# Mutating a minibinder against a DUF302 protein

The target is a bacterial protein containing a DUF302 domain. The binding site takes in a strand near its N-terminus, the faces of other strands and several loops.

Target sequence: MRLYLLEDFTSDQITAITSRLNEMELAGAMEGIYWLPCPQELLSDVQKDHTEECGPHCMAVEINGTELRMELLVRARNKLRCECVSYASPELRAHMIKYIDDMLTELDIYV

Starting minibinder, 63 residues: QKIRKRFPSFSEDDLGNSIHAKYILYFILKNEYGYSDEEIKELFKKGKSFKELYEEYVIPFLQ

Co-folded model of the target and the binder:
């Protein structure tokens, strides 16, 4: 599984990130898991076609200890196994990484 | 105290890839046991750990 990994946060930084993700209502049911919705226009044709049955399509973020991990696999919130579950395109990957990095910059956390 | 940025690859088959493992547990609880998101959160509030739930609900399905 390929990841975007950020490590060595302070506890105050983790608290700030967690509070921000909770304010955005992105928390999943599993502890430490957040679902970042993928912009519809950046999805693959298969993912766009599957949005109604399998979607919404999201990239998972986990906060664990002093680490933040974002999976580069696009997951479907309503289907465990499907062809629409696939790695993000280069454009989508770059967009979602920038989203994370911009959120950190707004919290005065520099990567 | 700089934040380290990496792009690692992990195995999909162990607790070392906790995102994948949590994703599997979530779907088993929802689809096989009919849990709602709120009921899943309540399991954690009762003091169940992710590892305990994984061993209880997922490991039997892998066998």
């Amino acid at each position: 599984m390929r990841l975007y990994l950020l490590e060595d946060f302070t506890s105050d930084q983790i608290t700030a990130i967690t509070s921000r993700l909770n304010e955005m209502e992105l928390a999943g049911a599993m502890e430490g898991i957040y679902w970042l919705p993928c912009p519809q226009e950046l999805l693959s044709d298969v993912q766009k076609d599957h949005t109604e049955e399998c979607g919404p399509h999201c990239m998972a973020v986990e906060i664990n200890g002093t680490e933040l991990r974002m999976e580069l696999l696009v997951r479907a919130r309503n289907k465990l196994r499907c062809e629409c579950v696939s790695y993000a395109s280069p454009e989508l990957r770059a967009h979602m990484i920038k989203y994370i990095d911009d959120m950190l910059t707004e919290l005065d956390i520099y990567v | 105290q700089k934040i380290r940025k990496r792009f690692p690859s992990f195995s999909e088959d162990d607790l070392g890839n906790s995102i994948h493992a949590k994703y599997i547990l979530y779907f088993i609880l929802k689809n096989e046991y009919g849990y709602s998101d709120e009921e899943i959160k309540e399991l954690f509030k009762k003091g169940k750990s992710f590892k305990e739930l994984y061993e209880e609900y997922v490991i039997p399905f892998l066998q």

Every structure here is computed, and every gain, loss or tie is an estimate from computation, not a measurement. Each mutant is built on and compared with the current lead, initially the starting design. Mutations are always in the binder, and the partners they contact belong to the target.

## I19V

Binder Ile19, in the first helix, packs against target Glu62, Arg69 and Glu71. How does valine fare?

The mutant underperforms in silico. Val19 touches Ile33, Glu62 and Glu71 but not Arg69, so it may be too short to fill this site.

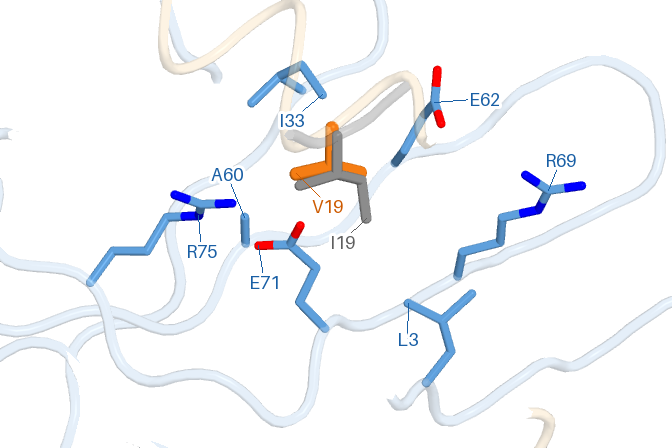
I19V near target Ile33, Glu62, Arg69 and Glu71, with the old side chain gray, the new one orange and target residues blue. Each close-up shows one of several predicted models, with close polar atoms joined by dashes; the text follows the consensus of the predictions, so the two can differ.

## H20Y

Binder His20, next along the helix, hydrogen-bonds to target Arg75. What does tyrosine do?

Predicted binding is about the same. Tyr20 bonds to Arg81 instead, plausibly an even trade.

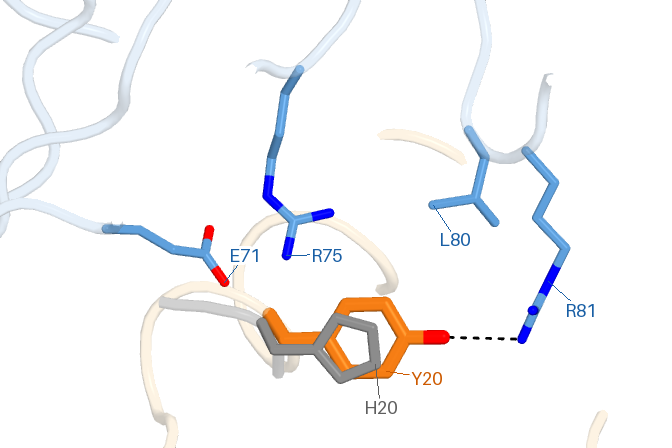
H20Y with target Arg75 and Arg81.

## P8I

Binder Pro8, in a loop, makes a backbone hydrogen bond with target Leu3 and packs against Leu3 and Leu5. What happens with isoleucine?

The two designs are level in silico. Ile8 keeps these contacts, suggesting that proline's ring is not essential.

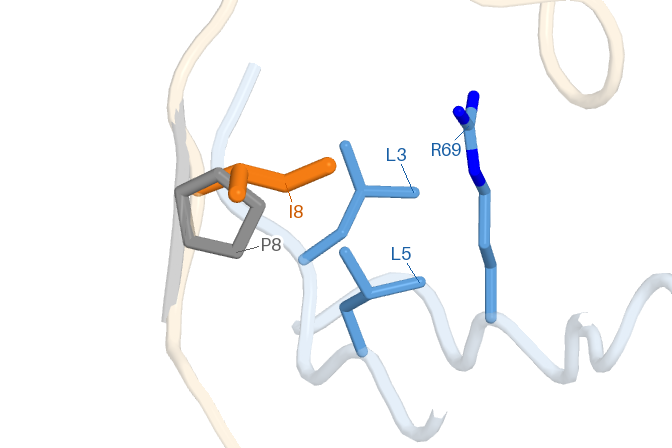
P8I with target Leu3 and Leu5.

## R4Y + K41V

Binder Arg4 pairs its strand backbone with target Glu7 and forms a salt bridge with Asp8, while Lys41, in the second helix, rests on Ala29. What follows from replacing both?

Weaker binding is predicted. The pose shifts, and the new tyrosine lies against target Tyr4, Leu72 and Ile97, while Val41 still meets Ala29. Lost strand pairing is a plausible cause, though neither mutation is tested alone.

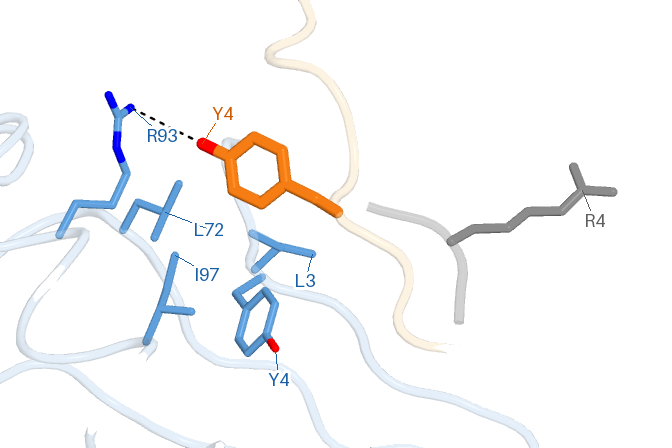
R4Y, with the old binder superimposed, near target Tyr4, Leu72 and Ile97.

## R6N + I19R

Binder Arg6 pairs with the backbone of target Leu5 and makes a salt bridge with Glu7; Ile19 lies on Glu62, Arg69 and Glu71. How do asparagine and arginine compare?

This pair underperforms in silico. Asn6 keeps the pairing but offers Glu7 only a hydrogen bond. Arg19 gains a salt bridge with Glu62, yet binder Ser18 and His20 lose their hydrogen bonds. Either mutation could be responsible.

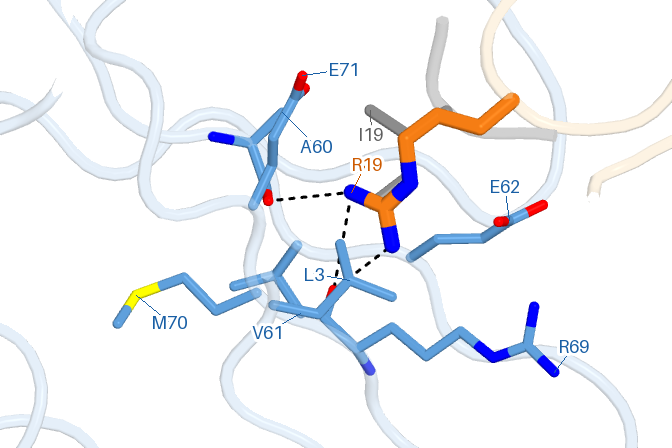
I19R with target Glu62, Arg69 and Glu71.

## Q1H + S18T

Binder Gln1 only grazes target Thr10, and Ser18, at the start of the first helix, hydrogen-bonds to Glu62. What do histidine and threonine bring?

The prediction hardly moves. His1 bonds to the backbone of Asp8, and Thr18 preserves the Glu62 bond. A contact from a free chain end may be worth little.

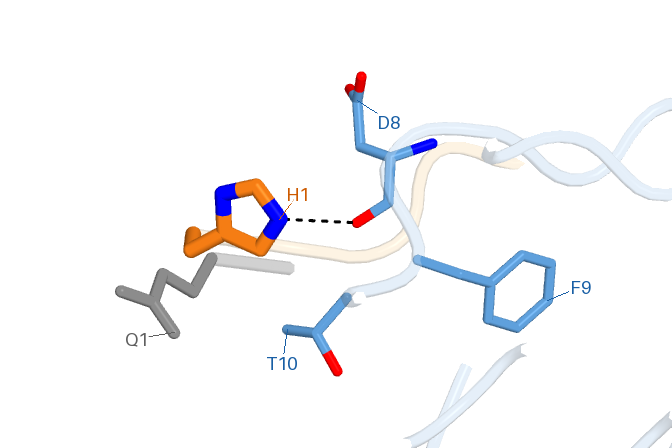
Q1H with target Asp8, Phe9 and Thr10.

## K5R + F44Y

Binder Lys5, on the strand, packs against target Tyr4, Leu6 and Val111 and forms a salt bridge with Asp101. Phe44, in the second helix, touches Met30. Do these conservative swaps matter?

Together they leave predicted binding essentially unchanged. Arg5 adds a hydrogen bond to Tyr4, and Tyr44 also reaches Glu31. Both retain the original contacts, which may explain the tie.

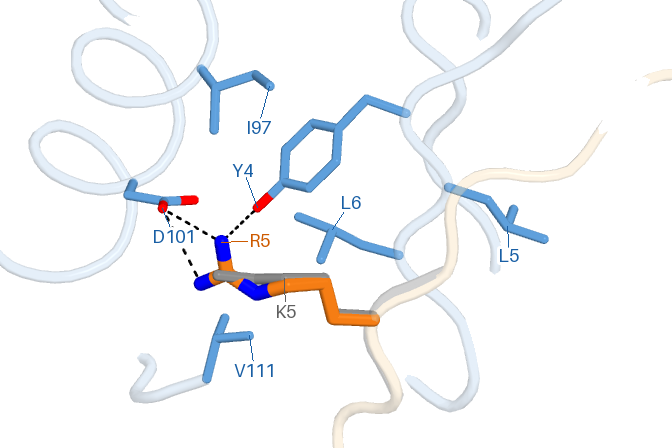
K5R with target Tyr4, Leu6, Asp101 and Val111.

## K2A + F44L

Binder Lys2 brushes target Glu7 and Asp8, and Phe44 sits on Met30. What if both shrink?

The mutant matches the current lead in silico. Ala2 stays peripheral, and Leu44 still packs on Met30, so an aromatic ring seems optional there.

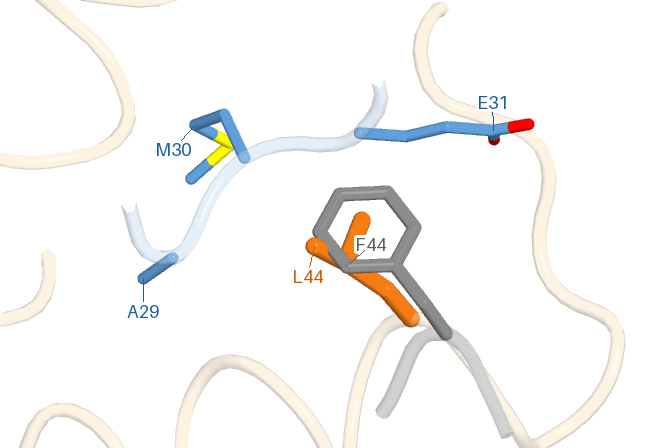
F44L with target Ala29, Met30 and Glu31.

## F7H

Binder Phe7, just past the strand, packs against target Tyr4 and Ile97. How does histidine behave there?

It is predicted to bind more weakly. His7 makes only glancing contact, and binder Pro8 loses its backbone bond to Leu3. A smaller, polar ring probably suits this hydrophobic patch poorly.

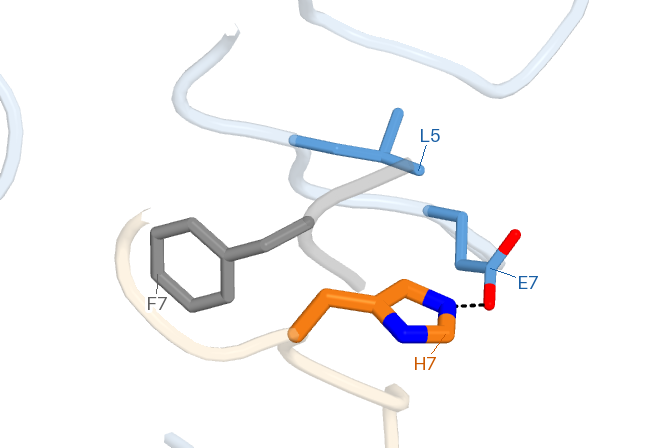
F7H, with the old binder superimposed, near target Leu5 and Glu7.

## G16N + S18T

Binder Gly16, in the loop before the first helix, hydrogen-bonds through its backbone to target Arg69, and Ser18 bonds to Glu62. What is the effect of changing both?

The mutant outperforms in silico and becomes the current lead. Both bonds persist, so the contacts do not explain the gain. Replacing flexible glycine might steady the loop. S18T was also part of a neutral pair, which hints at Asn16 without isolating it.

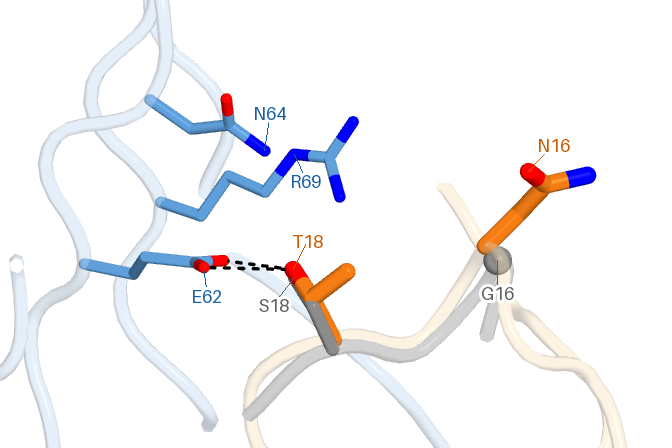
G16N + S18T with target Glu62, Asn64 and Arg69.

## F44Y

In the current lead, binder Phe44 touches both target Met30 and Glu31. What does an added hydroxyl do?

Predicted binding weakens, although Tyr44 has the same partners. The contacts give no reason, and the earlier tie alongside K5R suggests that the cost depends on context.

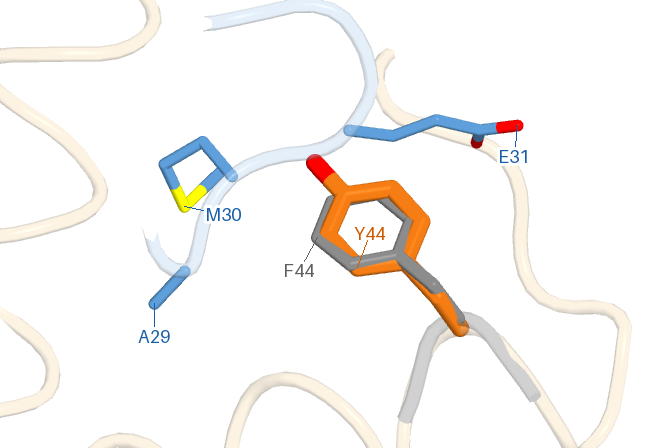
F44Y with target Ala29, Met30 and Glu31.

## Q1H + F44Y

Binder Gln1 now hydrogen-bonds to target Gln13, with Phe44 still on Met30 and Glu31. How does this combination fare?

It underperforms in silico. His1 gives up that bond and rests on Thr10, while Tyr44 keeps both partners. F44Y alone could account for the decline.

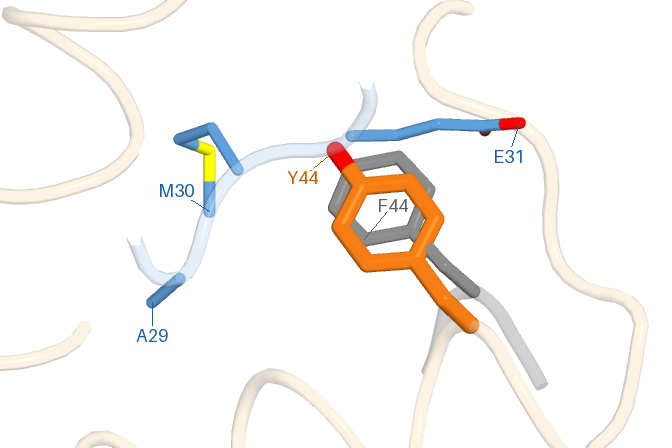
F44Y with target Ala29, Met30 and Glu31.

## K2A + R4G

Binder Lys2 skims target Glu7 and Asp8, while Arg4 pairs with Glu7 and forms a salt bridge with Asp8. What comes of alanine and glycine?

The model predicts weaker binding. Neither new residue holds a lasting contact, and binder Ile3 and Lys5 lose some packing. Since K2A appeared in a neutral pair, the likelier cause is glycine, which tends to destabilize strands.

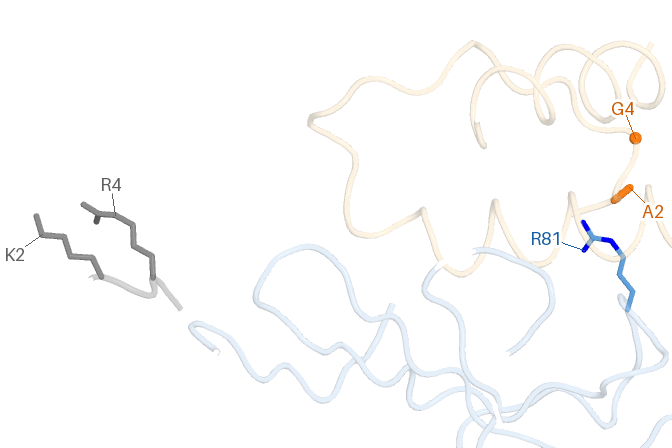
K2A + R4G, with the old binder superimposed, and target Arg81.

## K41Q

Binder Lys41 packs against target Ala29. What difference does uncharged glutamine make?

The mutant is predicted to bind more weakly. Gln41 still touches Ala29, so the contacts leave the loss unexplained.

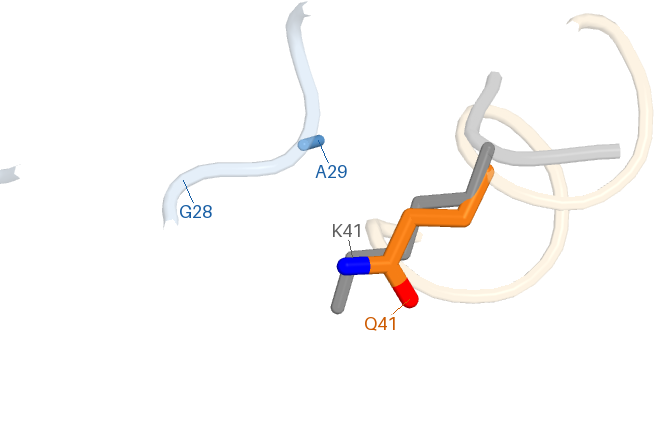
K41Q with target Gly28 and Ala29.

## Y23I

Binder Tyr23, in the first helix, packs against target Trp35, Arg75 and Leu80 and hydrogen-bonds to the backbone of Ala76 and Lys79. How does isoleucine compare?

Tighter binding is predicted, and the mutation joins the current lead. Ile23 keeps only Trp35 and Arg75, but binder Ile19 gains contact with Ile33, and Phe27 with Arg77. A smaller hydrophobic residue may let the helix settle better, outweighing the lost hydrogen bonds.

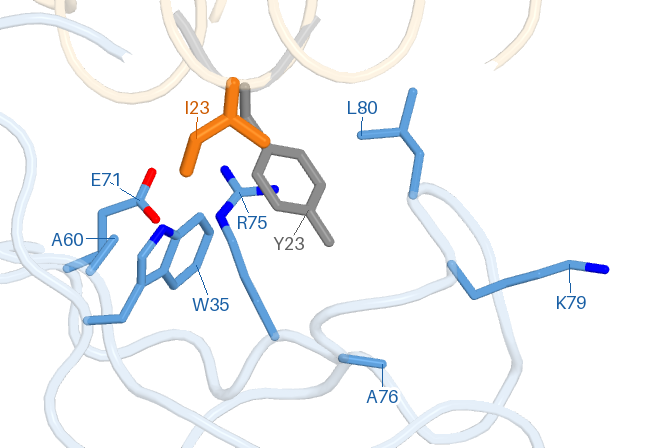
Y23I with target Trp35, Arg75, Ala76, Lys79 and Leu80.

## L25K + F50L

Binder Leu25, in the first helix, and Phe50, in the third, both pack against target Met30. What happens with lysine and leucine?

The mutant underperforms by a wide margin in silico. Neither replacement stays in contact with the target. The pair probably dismantles a hydrophobic cradle around Met30, though each mutation's share is unknown.

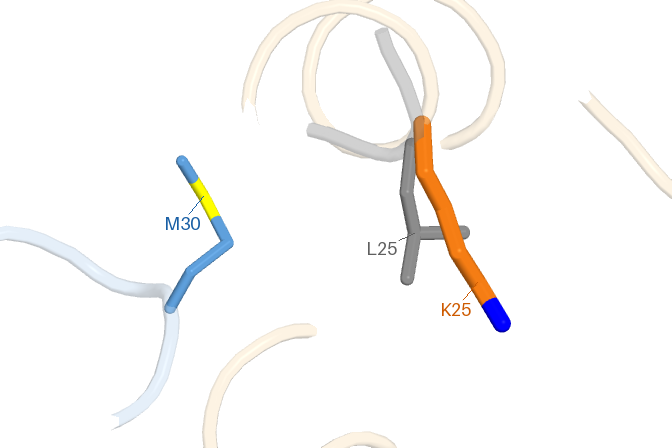
L25K with target Met30.

## What this target wants from a binder

The best design carries G16N + S18T + Y23I and far outperforms the starting design in silico.

Final sequence: QKIRKRFPSFSEDDLNNTIHAKIILYFILKNEYGYSDEEIKELFKKGKSFKELYEEYVIPFLQ

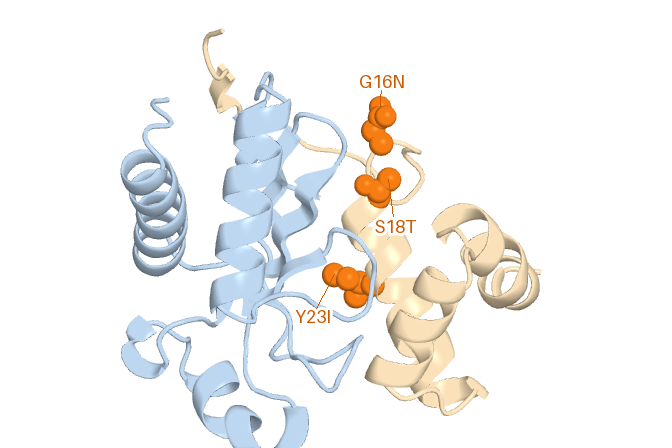
The final complex, with the target pale blue, the binder pale orange and side chains that differ from the start as orange spheres.

The predictions favor a binder whose residues 4 to 8 pair with the target's N-terminal strand. Arg4, Arg6 and a positive residue at 5 complement the acidic groups there, and Phe7 covers target Tyr4 and Ile97.

Around the first helix, they favor Asn16 together with Thr18, and isoleucine at both 19 and 23. Binder Lys22 supplies a salt bridge to target Glu62, and Phe27 packs on the loop from Arg77 to Leu80, though neither is varied here. Target Met30 appears to need hydrophobic surroundings from binder Leu25, Tyr26, Phe44 and Phe50.

The models argue against replacing Arg4 or Lys41, shortening Ile19, placing histidine at 7, adding a hydroxyl to Phe44 on its own and, above all, combining L25K with F50L. Extra hydrogen bonds alone are a poor guide to predicted binding.